# Mutating a nanobody against the chaperone NapD

The target is the bacterial chaperone NapD: MNISSIVVKTRPEHLDAVKASLAGVDLCDLHFSDELGRIVVTVEGTDDADETAKLKIIQALPHVIGADFSYTYSGDEQE

The starting nanobody, numbered sequentially rather than by an antibody scheme: QVQLQESGGGLVMTGGSLRLSCAVSGRTSSIFAVAWFRQAPGKEREFVSGMFAHIPLTYSADSVKDRFTISRDKTKNTVYLQMNSLKPEDTAVYYCAANRPHEHSYLKAVESYNYWGQGTQVTVSS

All structures and effects on binding described here are computed predictions, not laboratory measurements.

Round 1. F52V, I55L, L57G and Y106F go in together. In CDR2, F52 lies against target F32 and V40, I55 against target V7 and V40, and L57 against target F32 and R38; in CDR3, Y106 meets target H31. The calculation strongly disfavors the set. No reliable pose emerges, perhaps because hydrophobic bulk is lost, and the starting design remains the baseline.

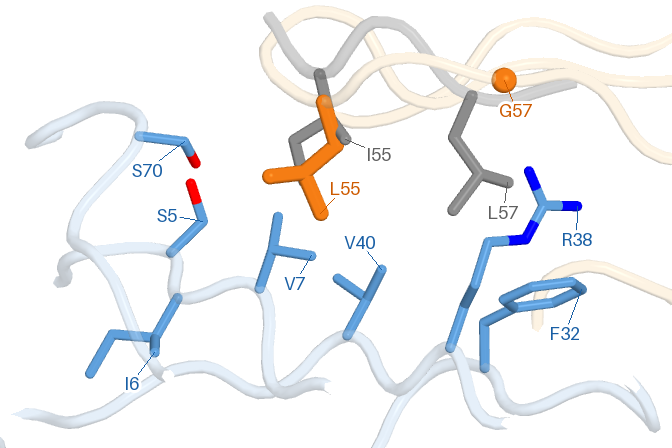
I55L and L57G overlaid on the baseline pose near target V7, F32, R38 and V40, with old side chains gray, new ones orange and target residues blue. Here and below, any dashes link polar atoms that lie close in one sampled model; the description keeps to bonds found in a majority of the models.

Round 2. F32K replaces the nanobody's own F32, a CDR1 ring resting on target H31, T42 and Y73. This is predicted to be very harmful. The nanobody cannot be placed with confidence, plausibly because a flexible, charged chain substitutes poorly for a packed ring.

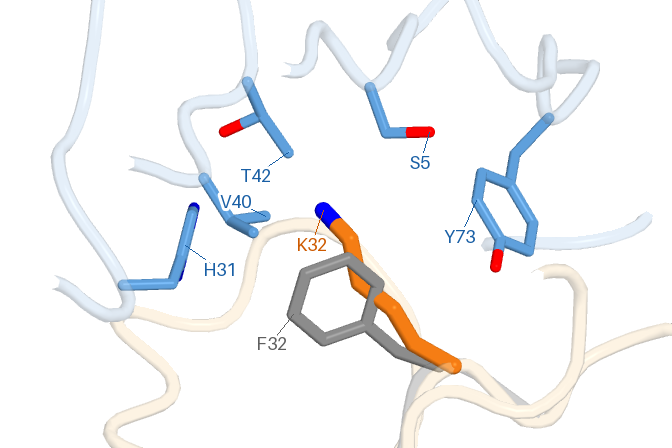
F32K overlaid on the baseline pose, beside target H31, T42 and Y73.

Round 3. L57S changes only the leucine that covers target F32 and R38. It is predicted to destabilize the complex severely. With no dependable pose to inspect, the inference is that serine is too small and polar for this patch.

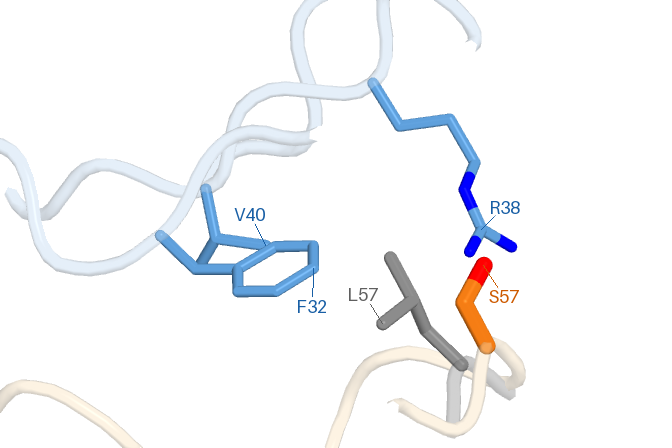
L57S overlaid on the baseline pose, with target F32, R38 and V40.

Round 4. H54V swaps the CDR2 histidine lying against target Y71 and Y73 for valine. The mutation is heavily disfavored by the calculation. The binding mode becomes uncertain; a short, branched side chain probably cannot reproduce a flat ring's fit against the tyrosines.

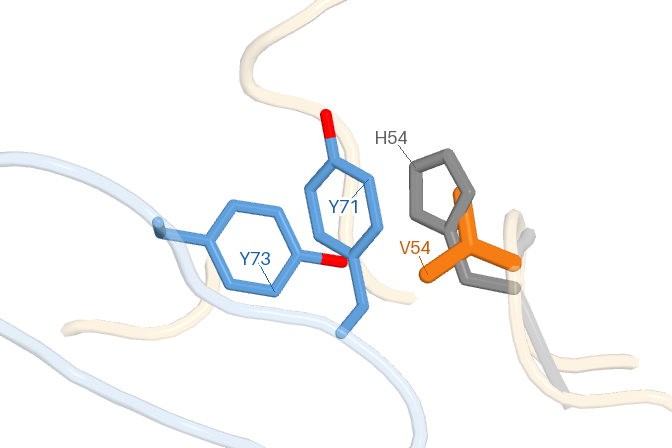
H54V beside target Y71 and Y73.

Round 5. F52Y, Y59F, P101G and S105D span CDR2 and CDR3. F52 and Y59 share target F32, P101 sits on target Y73, and the S105 backbone hydrogen-bonds to target H31. Together they are predicted to be very harmful. No convincing pose remains, so the contacts cannot tell us which mutation matters.

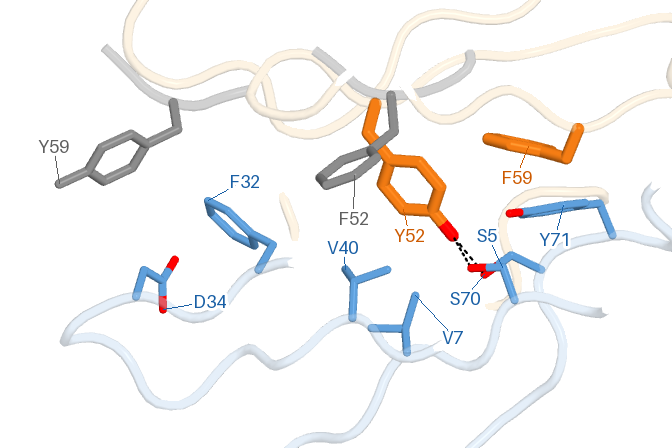
F52Y and Y59F near target F32, D34 and V40.

Round 6. N99L alters a CDR3 residue with no persistent target contact. It is predicted to be harmless but no improvement, and is not kept. Contacts appear elsewhere, including Y106 with target L30, but the leucine itself stays unengaged, which may explain the indifference.

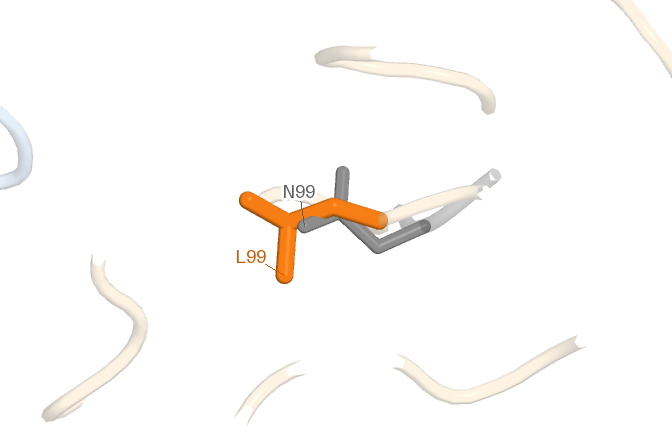
N99L, with no target residue close enough to show.

Round 7. I31L, L57I, E103R and H104G involve all three CDRs. The I31 backbone hydrogen-bonds to target Y73, L57 covers target F32 and R38, E103 lies against target D29, and H104 has no regular partner. The calculation favors the combination, which becomes the baseline. L31 and I57 preserve the old contacts, G104 grazes target D29, and R103 forms a salt bridge with that aspartate. Turning like charges into opposite ones is an attractive explanation, though no mutation is tested alone.

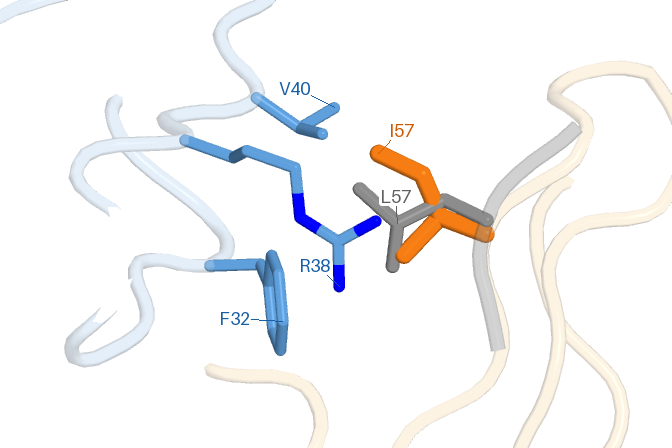
L57I beside target F32, R38 and V40.

Round 8. H54W enlarges the ring that meets target Y71 and Y73. It is predicted to destabilize the complex. The pose shifts, with tryptophan lying instead on target S5, V7, V40 and S70, while binder L31 and F32 lose their hold on target Y73. The larger ring seems to find room at its neighbors' expense.

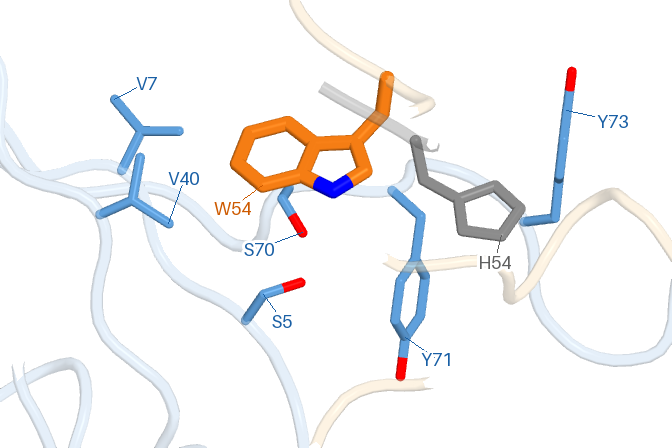
H54W among target S5, V7, V40, S70, Y71 and Y73.

Round 9. Y106D puts an acid in place of the tyrosine on target H31. The calculation is indifferent, and the baseline stands. Aspartate finds no lasting contact, and the backbone hydrogen bonds from S105 and L107 to target H31 disappear. The contacts do not explain why this costs so little.

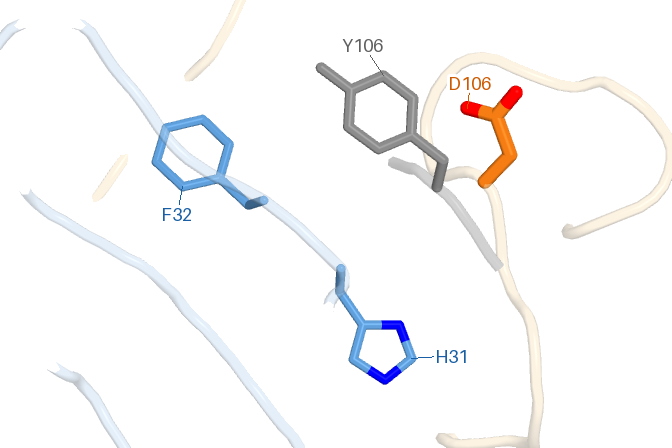
Y106D near target H31 and F32.

Round 10. K108T shortens a CDR3 residue that makes no consistent contact with NapD. It is predicted to stabilize the complex greatly, and joins the baseline. Threonine does not engage the target either, but hydrogen bonds appear between the T58 backbone and target R38, and between Y106 and the backbone of target S33, while R100 leaves target Q78. The benefit is presumably indirect, perhaps through the way CDR3 settles.

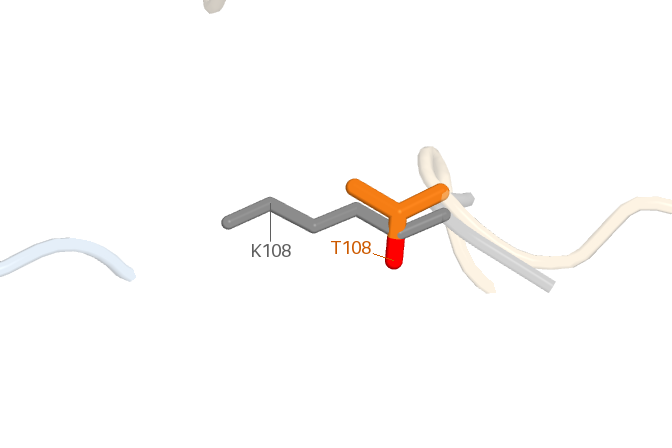
K108T, with no target residue near enough to draw.

Round 11. H54S removes the ring from between binder CDR2 and target Y71 and Y73. The mutation is predicted to be harmful. Serine still touches target Y71 and makes a backbone hydrogen bond to target S70, but no longer reaches target Y73. Taken with valine and tryptophan, this suggests that histidine's size and shape suit the site.

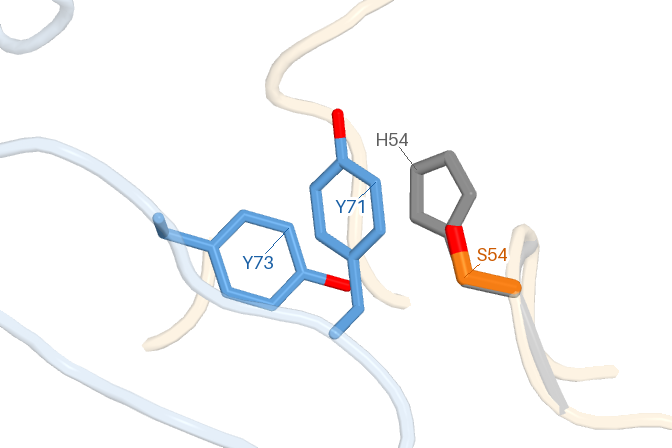
H54S next to target Y71 and Y73.

Round 12. S29I, I55E, P101V and S105L are combined. S29 in CDR1 skims target Y71 and Y73, I55 sits on target V7, V40 and S70, P101 meets target Y73, and S105 hydrogen-bonds to target H31. This set is strongly disfavored by the calculation. No trustworthy pose results; a carboxylate against the target's valines is one possible cause among the four changes.

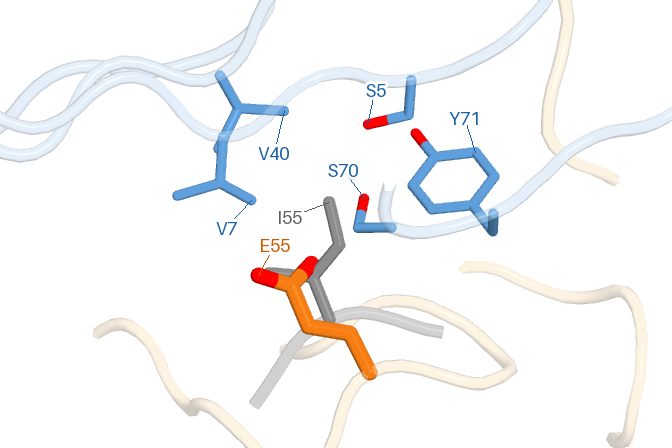
I55E facing target V7, V40 and S70.

Round 13. F32W, H54W, Y59N and Y106N change four rings. Binder F32 and H54 flank target Y73, Y59 lies on target F32 and D34, and Y106 runs along target L30 to S33. A large destabilization of the complex is predicted. W32 hydrogen-bonds to target S5 and W54 spreads onto target V7 and V40, but neither holds target Y73. N59 keeps only target F32, and N106 just brushes target H31. The damage may well be shared.

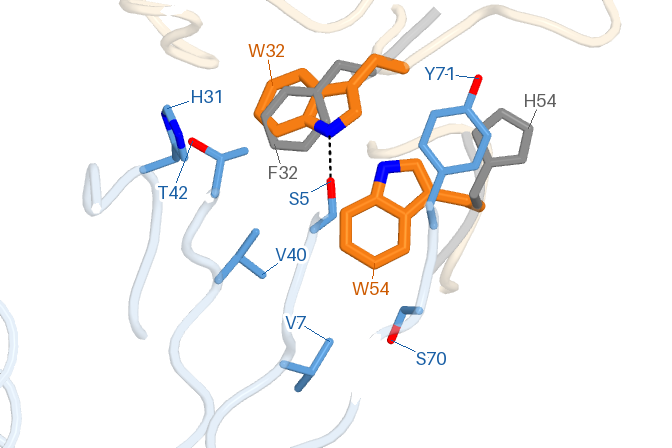
F32W and H54W with target S5, V7, H31, V40, T42 and Y71.

Round 14. I55M offers a longer, unbranched side chain where isoleucine contacts target V7, V40 and S70. It is predicted to be harmless, without a gain, so isoleucine stays. Methionine covers the same residues, while I57 trades target R38 for target V7. This patch apparently accepts more than one hydrophobic shape.

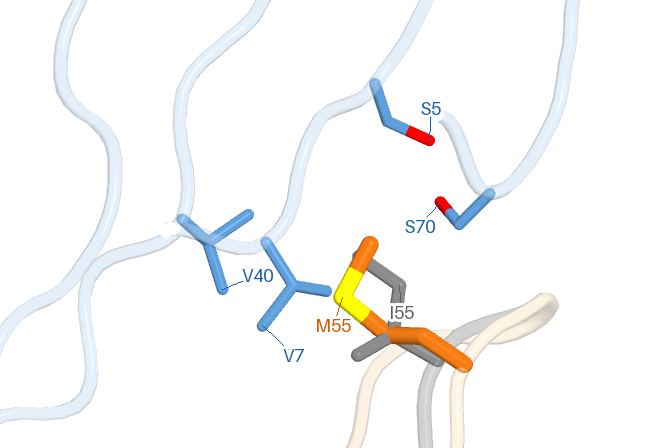
I55M against target V7, V40 and S70.

Round 15. L31F, F52H, G104Y and S105G come together. The L31 backbone bonds to target Y73, F52 covers target F32 and V40, G104 grazes target D29, and S105 bonds to target H31. The calculation disfavors them by a wide margin. H52 keeps its packing and adds a hydrogen bond to target S5, and Y104 remains peripheral, but F31 and G105 disengage. Binder F32 also leaves target Y73, so the losses likely outweigh the new bonds.

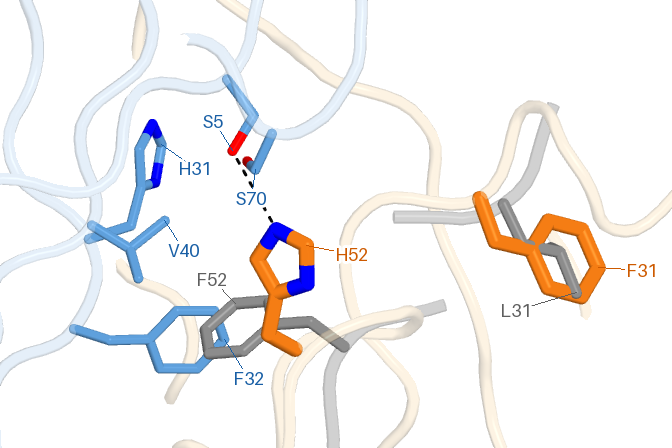
F52H and L31F with target S5, H31, F32 and V40.

Round 16. L31M, F32S, I55L and Y106I are applied. Binder L31 and F32 both engage target Y73, I55 rests on target V7, V40 and S70, and Y106 follows target L30 to S33. The result is predicted to be very harmful. L55 retains its partners, but M31 and I106 make only glancing contact, and S32 keeps target Y73 while losing target H31 and T42. Lost aromatic packing is a plausible cause.

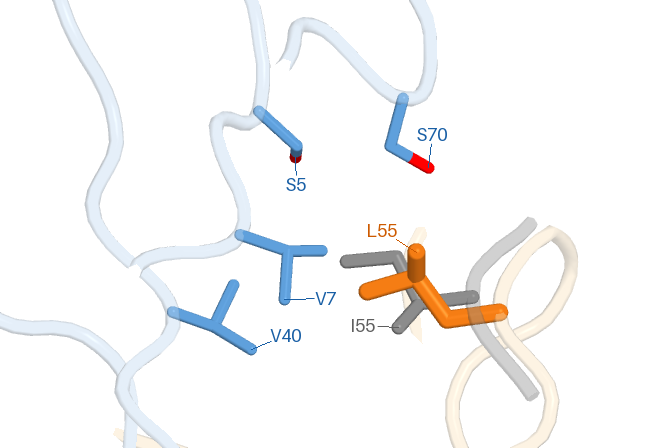
I55L beside target V7, V40 and S70.

Round 17. F32S alone removes the binder ring from target H31, T42 and Y73. It is predicted to destabilize the complex sharply. Serine scarcely reaches even target Y73, so this mutation could account for much of round 16. As with lysine, the likely problem is the missing hydrophobic ring.

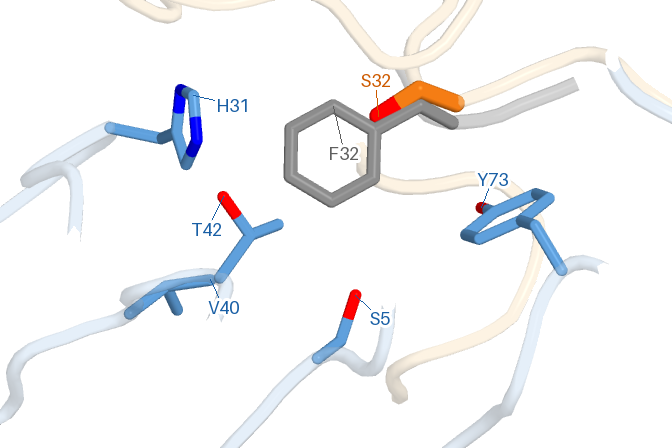
F32S near target H31, T42 and Y73.

The best design is the round 10 baseline, carrying I31L, L57I, E103R, H104G and K108T. It has a confidently modelled interface, and the calculation strongly favors it over the start.

Its sequence: QVQLQESGGGLVMTGGSLRLSCAVSGRTSSLFAVAWFRQAPGKEREFVSGMFAHIPITYSADSVKDRFTISRDKTKNTVYLQMNSLKPEDTAVYYCAANRPHRGSYLTAVESYNYWGQGTQVTVSS

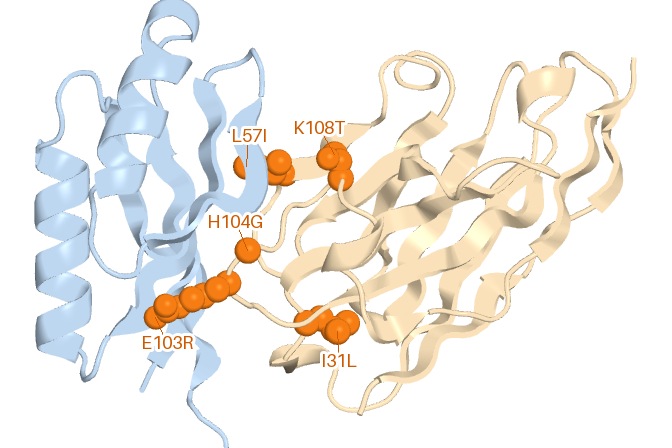
The final complex, with NapD pale blue, the nanobody pale orange and side chains that differ from the start as orange spheres.

The predictions favor a binder that covers NapD's strands with rings and medium-sized hydrophobic side chains. The clearest preferences are phenylalanine at binder position 32, against target H31, T42 and Y73; histidine at 54, against target Y71 and Y73; and leucine or isoleucine at 57, against target F32 and R38. Isoleucine or methionine at 55 covers target V7 and V40. Binder F52, Y59 and P101 add packing, though they are only ever mutated in groups.

In CDR3, the favored design has arginine at 103, which in the final model touches target D29 and forms its salt bridge with target E44, and threonine rather than lysine at 108, outside the direct contacts. Binder residues 105 to 107 hydrogen-bond along target H31 to S33, although Y106 appears dispensable before K108T is present. The predictions argue against serine at 32 or 57, lysine at 32, and shrinking or enlarging H54, even when the replacement makes new contacts of its own.